# Substitutions in a minibinder against a bacterial histidine kinase

The target was a bacterial histidine kinase, possibly a single domain of it.

Target sequence: MPRISDKVATAVYRITQESLTNVARHSGASRVDVFLRADDGALLLTVEDDGRGFDPDRLGESGGLGVIGMRERASLIGGTLSIGSRPGGGVRIDLNVPLDVAQGEPA

Starting binder sequence: MSERERRKAEELYRFLDEEPERSPEAHRAFLAATESRDEDEDERRFRELRDAVYRNFGDEYSDLSILMAVIRRLERRAQ

The predicted pose of the binder on its target:
């Protein structure tokens, strides 16, 4: 059974919470889906909504979504955060944490 | 593989949130872990939840199942 360190579990929780706050505040979405799974050697979180989205080609569009802070949190636990969107196509956030990092390595 | 973990997580969520009388200690730890406001306490509360689940259900649920149940509560509360 894979262990998940307290630090990684907390980061996943906080990224999920911030993502859901973004949906509530910014998306106008009628639905949000959250998936957490372990696959292919990684812990994978996806948060996806059906809201208004944003144009990723316009600079500064993600500034109100806390993406910088979420990326920093992901980086601190050895993970990678991706965000995808299109106008009218909702927002999708993906967090990838390698399981050898998620379990915490011996010193 | 993921389907089994999802099924276990759904079962655990039901025991922790929908059937609190099955394990009152684990239920209280679950609420505490999912209502955290202070990052310094987040790691302790998750650790306490994990310990409570182990004490009340043994080795039946992995850390992944526990985290999935926590995430499901967040999702439910956001709706």
């Amino acid at each position: 059974m894979p262990r998940i360190s307290d630090k990684v579990a907390t980061a996943v929780y906080r990224i999920t919470q911030e993502s859901l706050t973004n949906v509530a505040r910014h998306s106008g979405a009628s639905r949000v889906d959250v998936f957490l799974r372990a696959d292919d050697g990684a812990l994978l979180l996806t948060v996806e909504d059906d809201g208004r989205g944003f144009d990723p080609d316009r600079l500064g569009e993600s500034g109100g979504l806390g993406v910088i802070g979420m990326r920093e949190r992901a980086s601190l636990i050895g993970g990678t955060l991706s965000i995808g969107s299109r106008p009218g196509g909702g927002v999708r956030i993906d967090l990838n944490v390698p399981l050898d990092v998620a379990q915490g390595e011996p010193a | 593989m993921s389907e089994r973990e999802r099924r276990k997580a759904e079962e655990l969520y039901r025991f922790l949130d929908e059937e609190p009388e099955r394990s009152p200690e684990a239920h209280r730890a679950f609420l505490a872990a999912t209502e955290s406001r202070d990052e310094d306490e987040d790691e302790r509360r998750f650790r306490e939840l994990r310990d409570a689940v182990y004490r009340n259900f043994g080795d039946e649920y992995s850390d992944l199942s526990i985290l999935m149940a926590v995430i499901r509560r967040l999702e439910r509360r956001a709706q």

All structures and effects described here were computed, and none rests on a binding measurement.

## Helix 4 and the binder's loops

In predicted binding, the mutant combining p.Asp38Ala, p.Asp59Gln and p.Met68Ile was a large step backward from the starting design. Met68, in binder helix 4, had rested against target Leu36, while the two loop aspartates made little or no contact. The mutant could not be placed reliably on the target, leaving the cause unresolved.

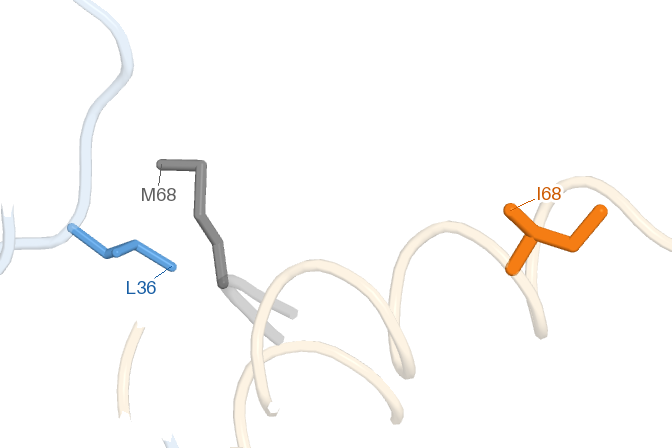
Binder p.Met68Ile beside target Leu36, with the mutant overlaid on the earlier pose (old side chain gray, new orange, target residues blue). Only one of the repeated predictions is pictured each time, with dashes for its possible hydrogen bonds; the discussion ignores those that don't recur across predictions.

The mutant with p.Glu43Phe, p.Glu60Tyr and p.Leu74His was predicted to be a far worse binder. In helix 4, Leu74 had packed against target Tyr13 and Thr16; histidine hydrogen-bonded to Tyr13 and touched Gln17 instead of Thr16. In helix 3, Phe43 lost the glutamate's contact with target Thr10, and loop position 60 stayed off the interface. Poorer packing at 43 or 74 may have contributed.

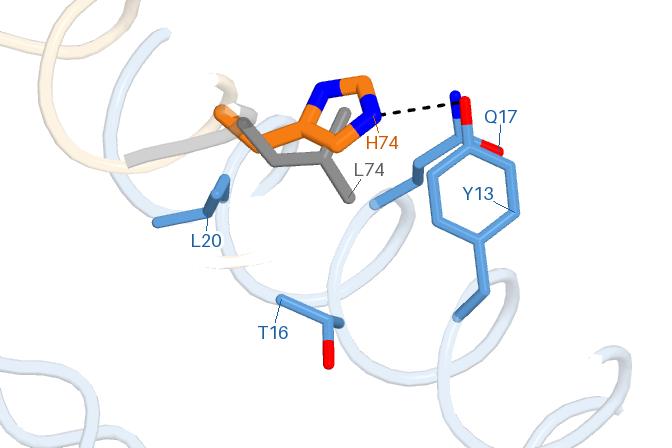
Binder p.Leu74His with target Tyr13, Thr16, Gln17 and Leu20.

Against the target, p.Ser36Glu with p.Glu75Asp was a computed regression from the best design so far. Glu75, in helix 4, had hydrogen-bonded to the backbone of target Val34. The shorter aspartate lost that bond, a plausible cost even though it also avoided the like charge of target Asp33. Binder loop position 36 remained marginal.

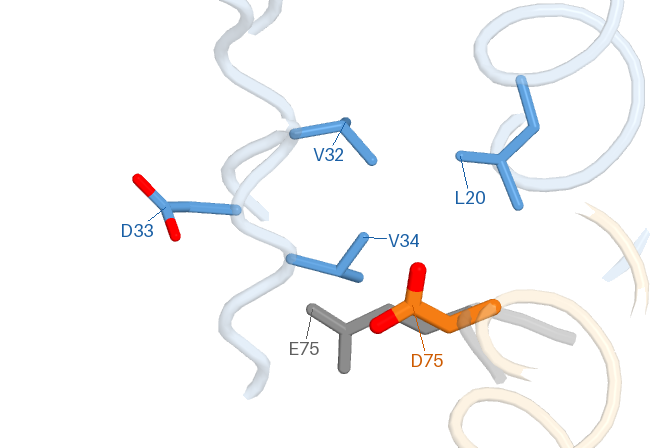
Binder p.Glu75Asp with target Leu20, Val32, Asp33 and Val34.

With p.Arg37Tyr and p.Leu67Phe in place, the binder was predicted to bind far more loosely. Leu67, in helix 4, had sat against target Ala9, Val12 and Leu36. Phenylalanine kept these neighbors and added Tyr13, so lost contact was not the explanation, although the ring may have fitted poorly. The loop substitution removed a positive charge but only grazed the target.

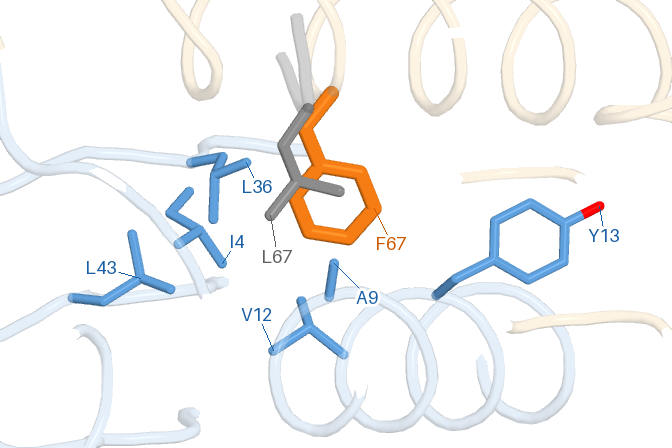
Binder p.Leu67Phe among target Ile4, Ala9, Val12, Tyr13, Leu36 and Leu43.

## Contacts with the target's helix and strand

For modelled binding, p.Glu43Tyr, p.Ser62Val and p.Glu75Gly together were a step backward. Tyr43 retained packing against target Asp6, Lys7 and Thr10, and loop residue Val62 still met target Met1. Gly75 gave up the hydrogen bond and most of the contact with target Val34, the most visible loss.

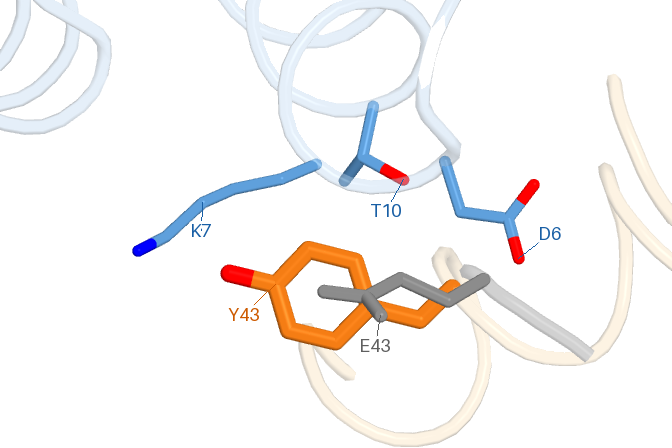
Binder p.Glu43Tyr with target Asp6, Lys7 and Thr10.

The pair p.Ile71Phe and p.Glu75Ile was predicted to be a neutral change and was not kept. In helix 4, Phe71 added target Val12 and Tyr13 to the isoleucine's partners, Thr16 and Val34. Ile75 traded the backbone hydrogen bond for packing on target Leu20 and Val32. Binder Leu67 and Ala78 lost target Val12 and Leu20, respectively, suggesting that packing was largely redistributed.

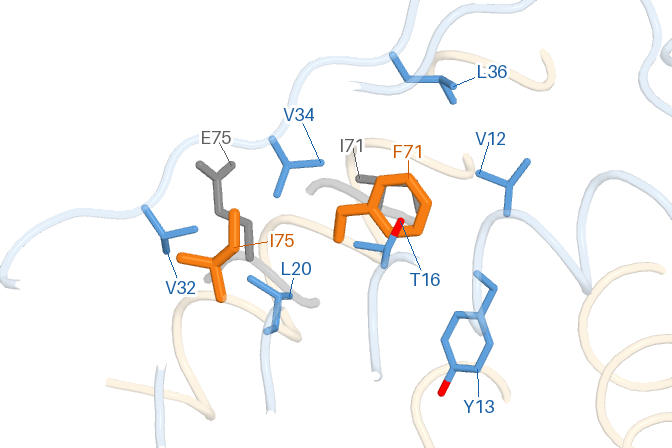
Binder p.Ile71Phe and p.Glu75Ile with target Val12, Tyr13, Thr16, Leu20, Val32 and Val34.

The mutant carrying p.Glu39Gln and p.Leu74Asp regressed in the calculation. In helix 3, the salt bridge from Glu39 to target Arg73 became a hydrogen bond. Asp74 hydrogen-bonded to target Tyr13 but left Thr16, and putting a charge where leucine had packed was probably unfavorable.

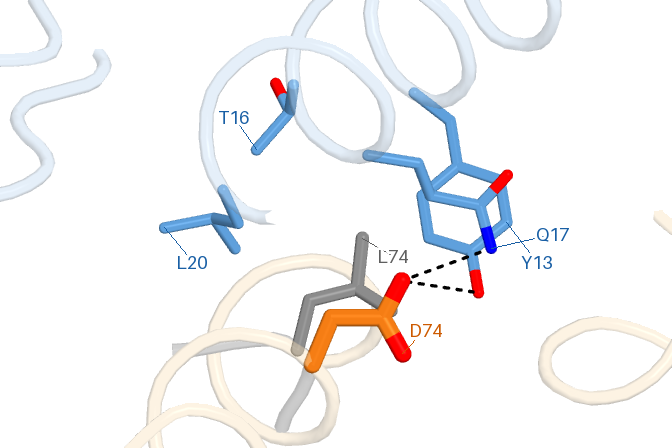
Binder p.Leu74Asp with target Tyr13, Thr16, Gln17 and Leu20.

Once p.Ser2Asn, p.Glu5Asp and p.Met68Gln were introduced, the binder was predicted to bind more tightly, and this mutant became the best design so far. Gln68 preserved methionine's packing on target Leu36 and added a hydrogen bond to its backbone, a natural role for an amide beside a strand. Binder Phe46 also gained contact with target Asp6. Neither Asn2 nor Asp5 engaged the target consistently, so Gln68 was a plausible contributor, though it was never tested alone.

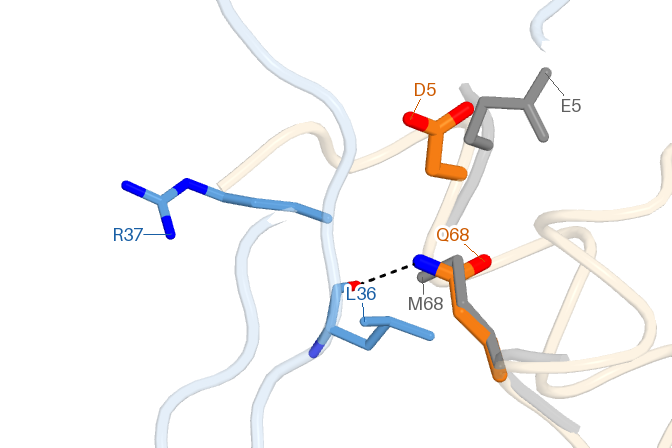
Binder p.Met68Gln and p.Glu5Asp, shown with target Leu36 and Arg37.

## Helix 4 toward the binder's C terminus

In predicted binding, p.Leu67Met with p.Gln79Met fell behind the best design so far, which now carried Gln68. Met67 kept leucine's partners and reached target Tyr13, while binder Thr34 and Leu74 lost their contacts with that tyrosine. Terminal Met79 packed against target Val32 but could not reproduce glutamine's hydrogen bond to its backbone. Either change could have been costly.

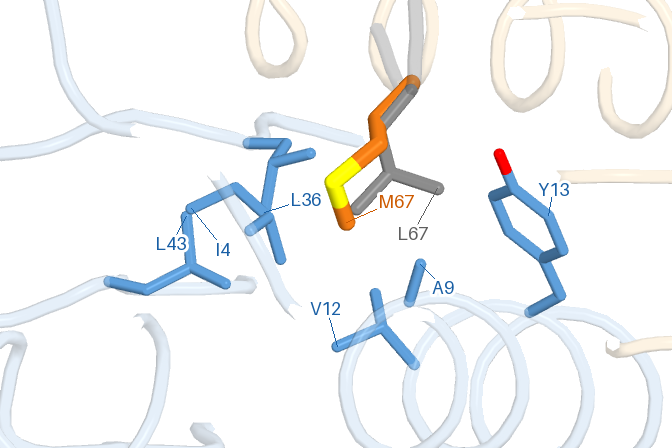
Binder p.Leu67Met among target Ile4, Ala9, Val12, Tyr13, Leu36 and Leu43.

The mutant with p.Leu67Glu and p.Glu75Asp was expected to be a far worse binder. No dependable binding arrangement emerged. A carboxylate would probably be ill suited to leucine's nonpolar site among target Ile4, Ala9, Val12 and Leu36, although Asp75 had also appeared in an earlier unfavorable mutant.

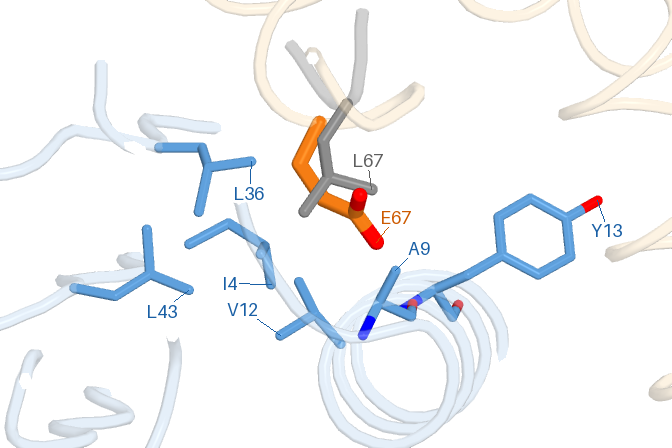
Binder p.Leu67Glu with target Ile4, Ala9, Val12, Tyr13, Leu36 and Leu43.

## Helices 2 and 3 and their neighbors

Against the target, p.Ala33Val with p.Glu39Trp showed essentially no computed change and was not retained. Trp39 replaced the salt bridge to target Arg73 with packing against that arginine, and still touched Arg14. Val33, in helix 2, packed more fully against target Tyr13. Nearby hydrogen bonds were exchanged, and gains and losses apparently balanced.

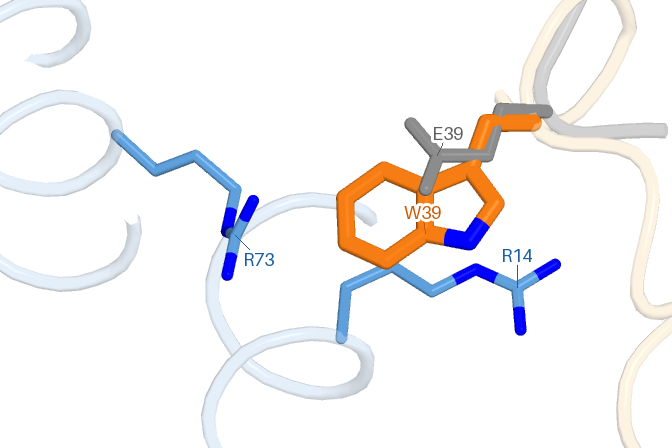
Binder p.Glu39Trp with target Arg14 and Arg73.

With p.Glu43Arg and p.Ile71Leu, the binder was modelled as binding more loosely. Both kept their contacts, Arg43 adding target Thr10 and Leu71 adding target Leu36. Arginine beside target Lys7 may have been electrostatically unfavorable. Binder Glu39 and Phe46 also lost packing on target Arg14 and Asp6, respectively.

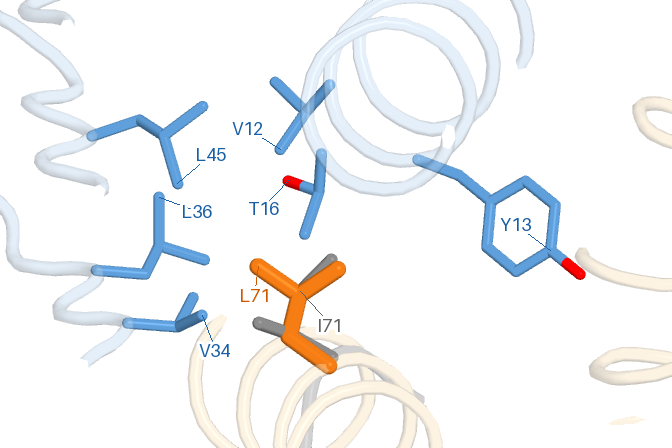
Binder p.Ile71Leu with target Val12, Tyr13, Thr16, Val34, Leu36 and Leu45.

In predicted binding, p.Glu43Leu with p.Arg47Lys was a large step backward. Leu43 still lay against target Asp6 and Lys7, but Lys47, also in helix 3, lost arginine's salt bridge to Asp6, and the binder shifted on the target. Positive charge alone may not have replaced arginine's reach and hydrogen-bonding geometry.

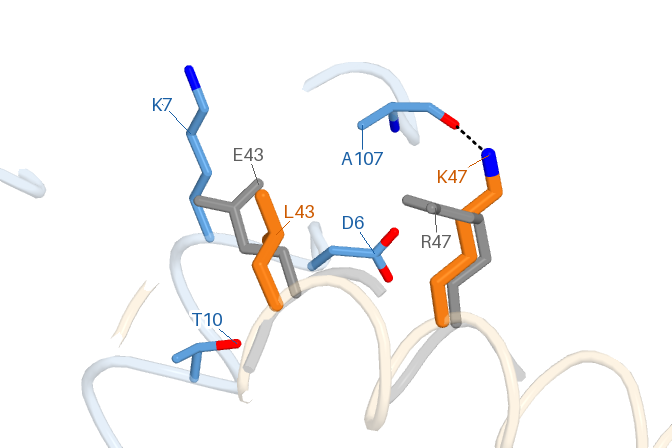
Binder p.Glu43Leu and p.Arg47Lys with target Asp6, Lys7 and Thr10.

## The surface around target Tyr13 and Arg14

The pair p.Glu35Ala and p.Val70Ile was predicted to give a far worse binder. Position 35, in helix 2, only brushed target Tyr13 before and after, and Ile70, in helix 4, packed on that ring as valine had. The contacts did not explain the decline.

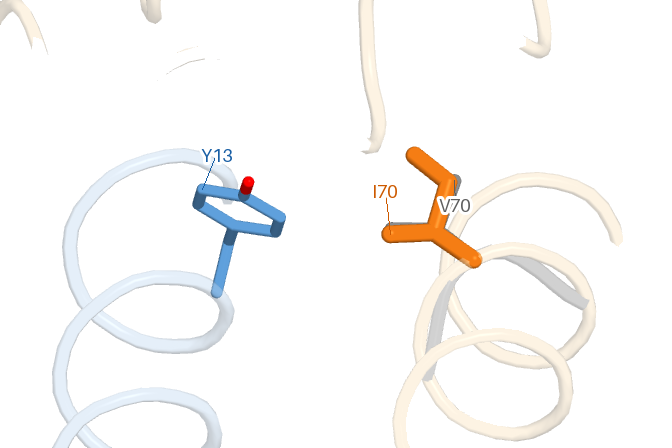
Binder p.Val70Ile beside target Tyr13.

The combination of p.Glu39Asp, p.Glu43Ala and p.Asp63Glu was a large computed regression. Asp39 formed salt bridges with target Arg14 and Arg73. Glu63, in helix 4, gained one with target Arg3 and kept the hydrogen bond to the Ile4 backbone. However, it stopped packing on Ile4, Ala43 left target Lys7, and binder Phe46 and Ser62 lost contacts. The added charge pairs apparently did not compensate.

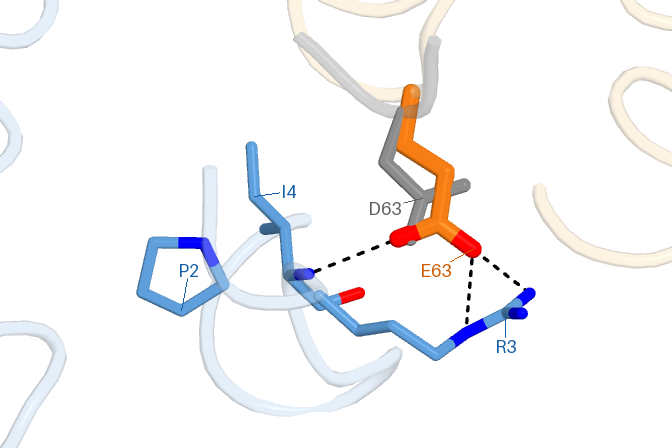
Binder p.Asp63Glu with target Pro2, Arg3 and Ile4.

After p.Glu39Tyr, p.Arg50Met and p.Leu74Val, the binder was expected to bind more loosely. Tyr39 lost the salt bridge to target Arg73, and Met50, in helix 3, lost the one to target Asp6. Val74 still met target Tyr13, Thr16 and Gln17, which pointed toward the missing charge pairs without isolating them.

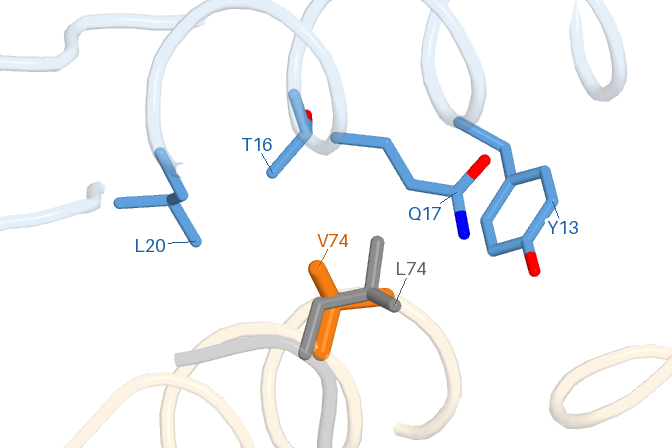
Binder p.Leu74Val with target Tyr13, Thr16, Gln17 and Leu20.

In modelled binding, p.Glu35Asp, p.Leu67Asn and p.Ile71Val together were a major step backward. The prediction did not settle on a trustworthy complex. Asn67 introduced a polar group at a nonpolar site, and Val71 shortened the side chain that had met target Thr16 and Val34. Both could have weakened helix 4 packing, whereas position 35 had been peripheral.

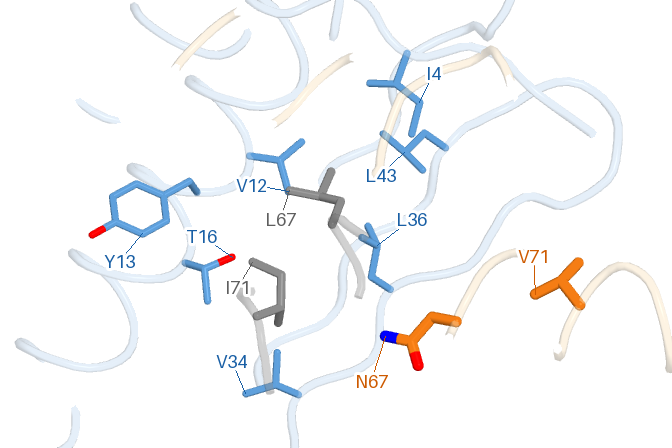
Binder p.Leu67Asn and p.Ile71Val, overlaid on the earlier pose, with target Ile4, Val12, Tyr13, Thr16, Val34 and Leu36.

The mutant with p.Ser36Gly and p.Val70Thr was predicted to be a better binder and was carried forward. Ser36 had made only glancing contact; Gly36 formed a backbone hydrogen bond with target Arg14, replacing one from binder Arg37. Thr70, similar in shape to valine, stayed against target Tyr13, and binder Thr34 gained packing there, while Ile71 left target Val34. Glycine may have let the loop settle more favorably, but the two substitutions were not separated.

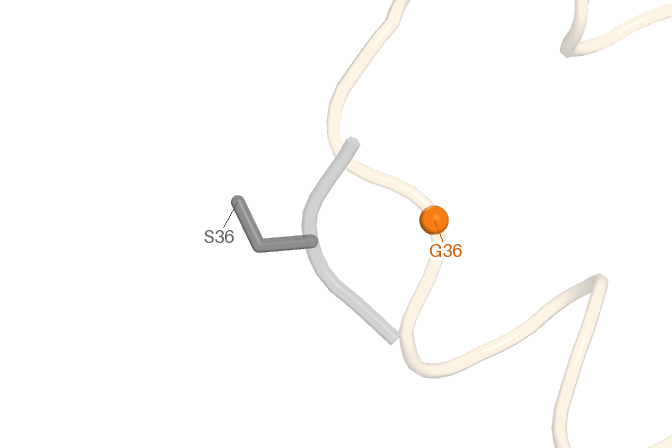
Binder p.Ser36Gly, with the preceding binder overlaid on the mutant's pose and no target residue near enough to be drawn.

## What the predictions favored

The best design overall carried p.Ser2Asn, p.Glu5Asp, p.Ser36Gly, p.Met68Gln and p.Val70Thr. It had a confidently modelled interface and was predicted to bind far better than the starting design.

Final binder sequence: MNERDRRKAEELYRFLDEEPERSPEAHRAFLAATEGRDEDEDERRFRELRDAVYRNFGDEYSDLSILQATIRRLERRAQ

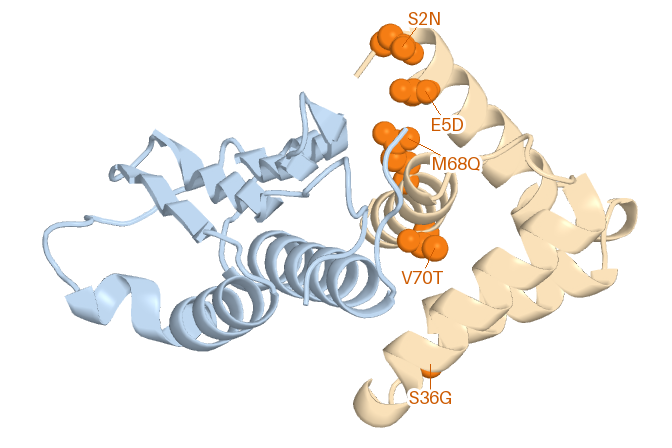
The final complex, with the target pale blue, the binder pale orange and side chains differing from the start as orange spheres.

Every mutant combined substitutions, so preferences at single positions remain inferences. On helix 4, the predictions favored Leu67 against target Ala9, Val12 and Leu36, a sizable nonpolar residue at 71 against target Thr16, and Leu74 beside target Tyr13. Every mutant replacing either leucine fared worse. Backbone hydrogen bonds from binder Asp63 and Gln68 to target Ile4 and Leu36 flanked this packing. Threonine at 70 and glycine at 36 were favored together.

On helix 3, the predictions favored Arg47 and Arg50 facing target Asp6, Asp42 facing target Arg14, and Glu39 facing target Arg73, although tryptophan at 39 was tolerated alongside Val33. Binder Phe46 supplied packing against target Ala9, and every mutant replacing Glu43 fared worse. The predictions argued against polar or aromatic replacements for Leu67, polar groups at 74, aspartate or glycine at 75, and giving up the salt bridges to target Asp6. Extra contacts alone did not reliably improve predicted binding.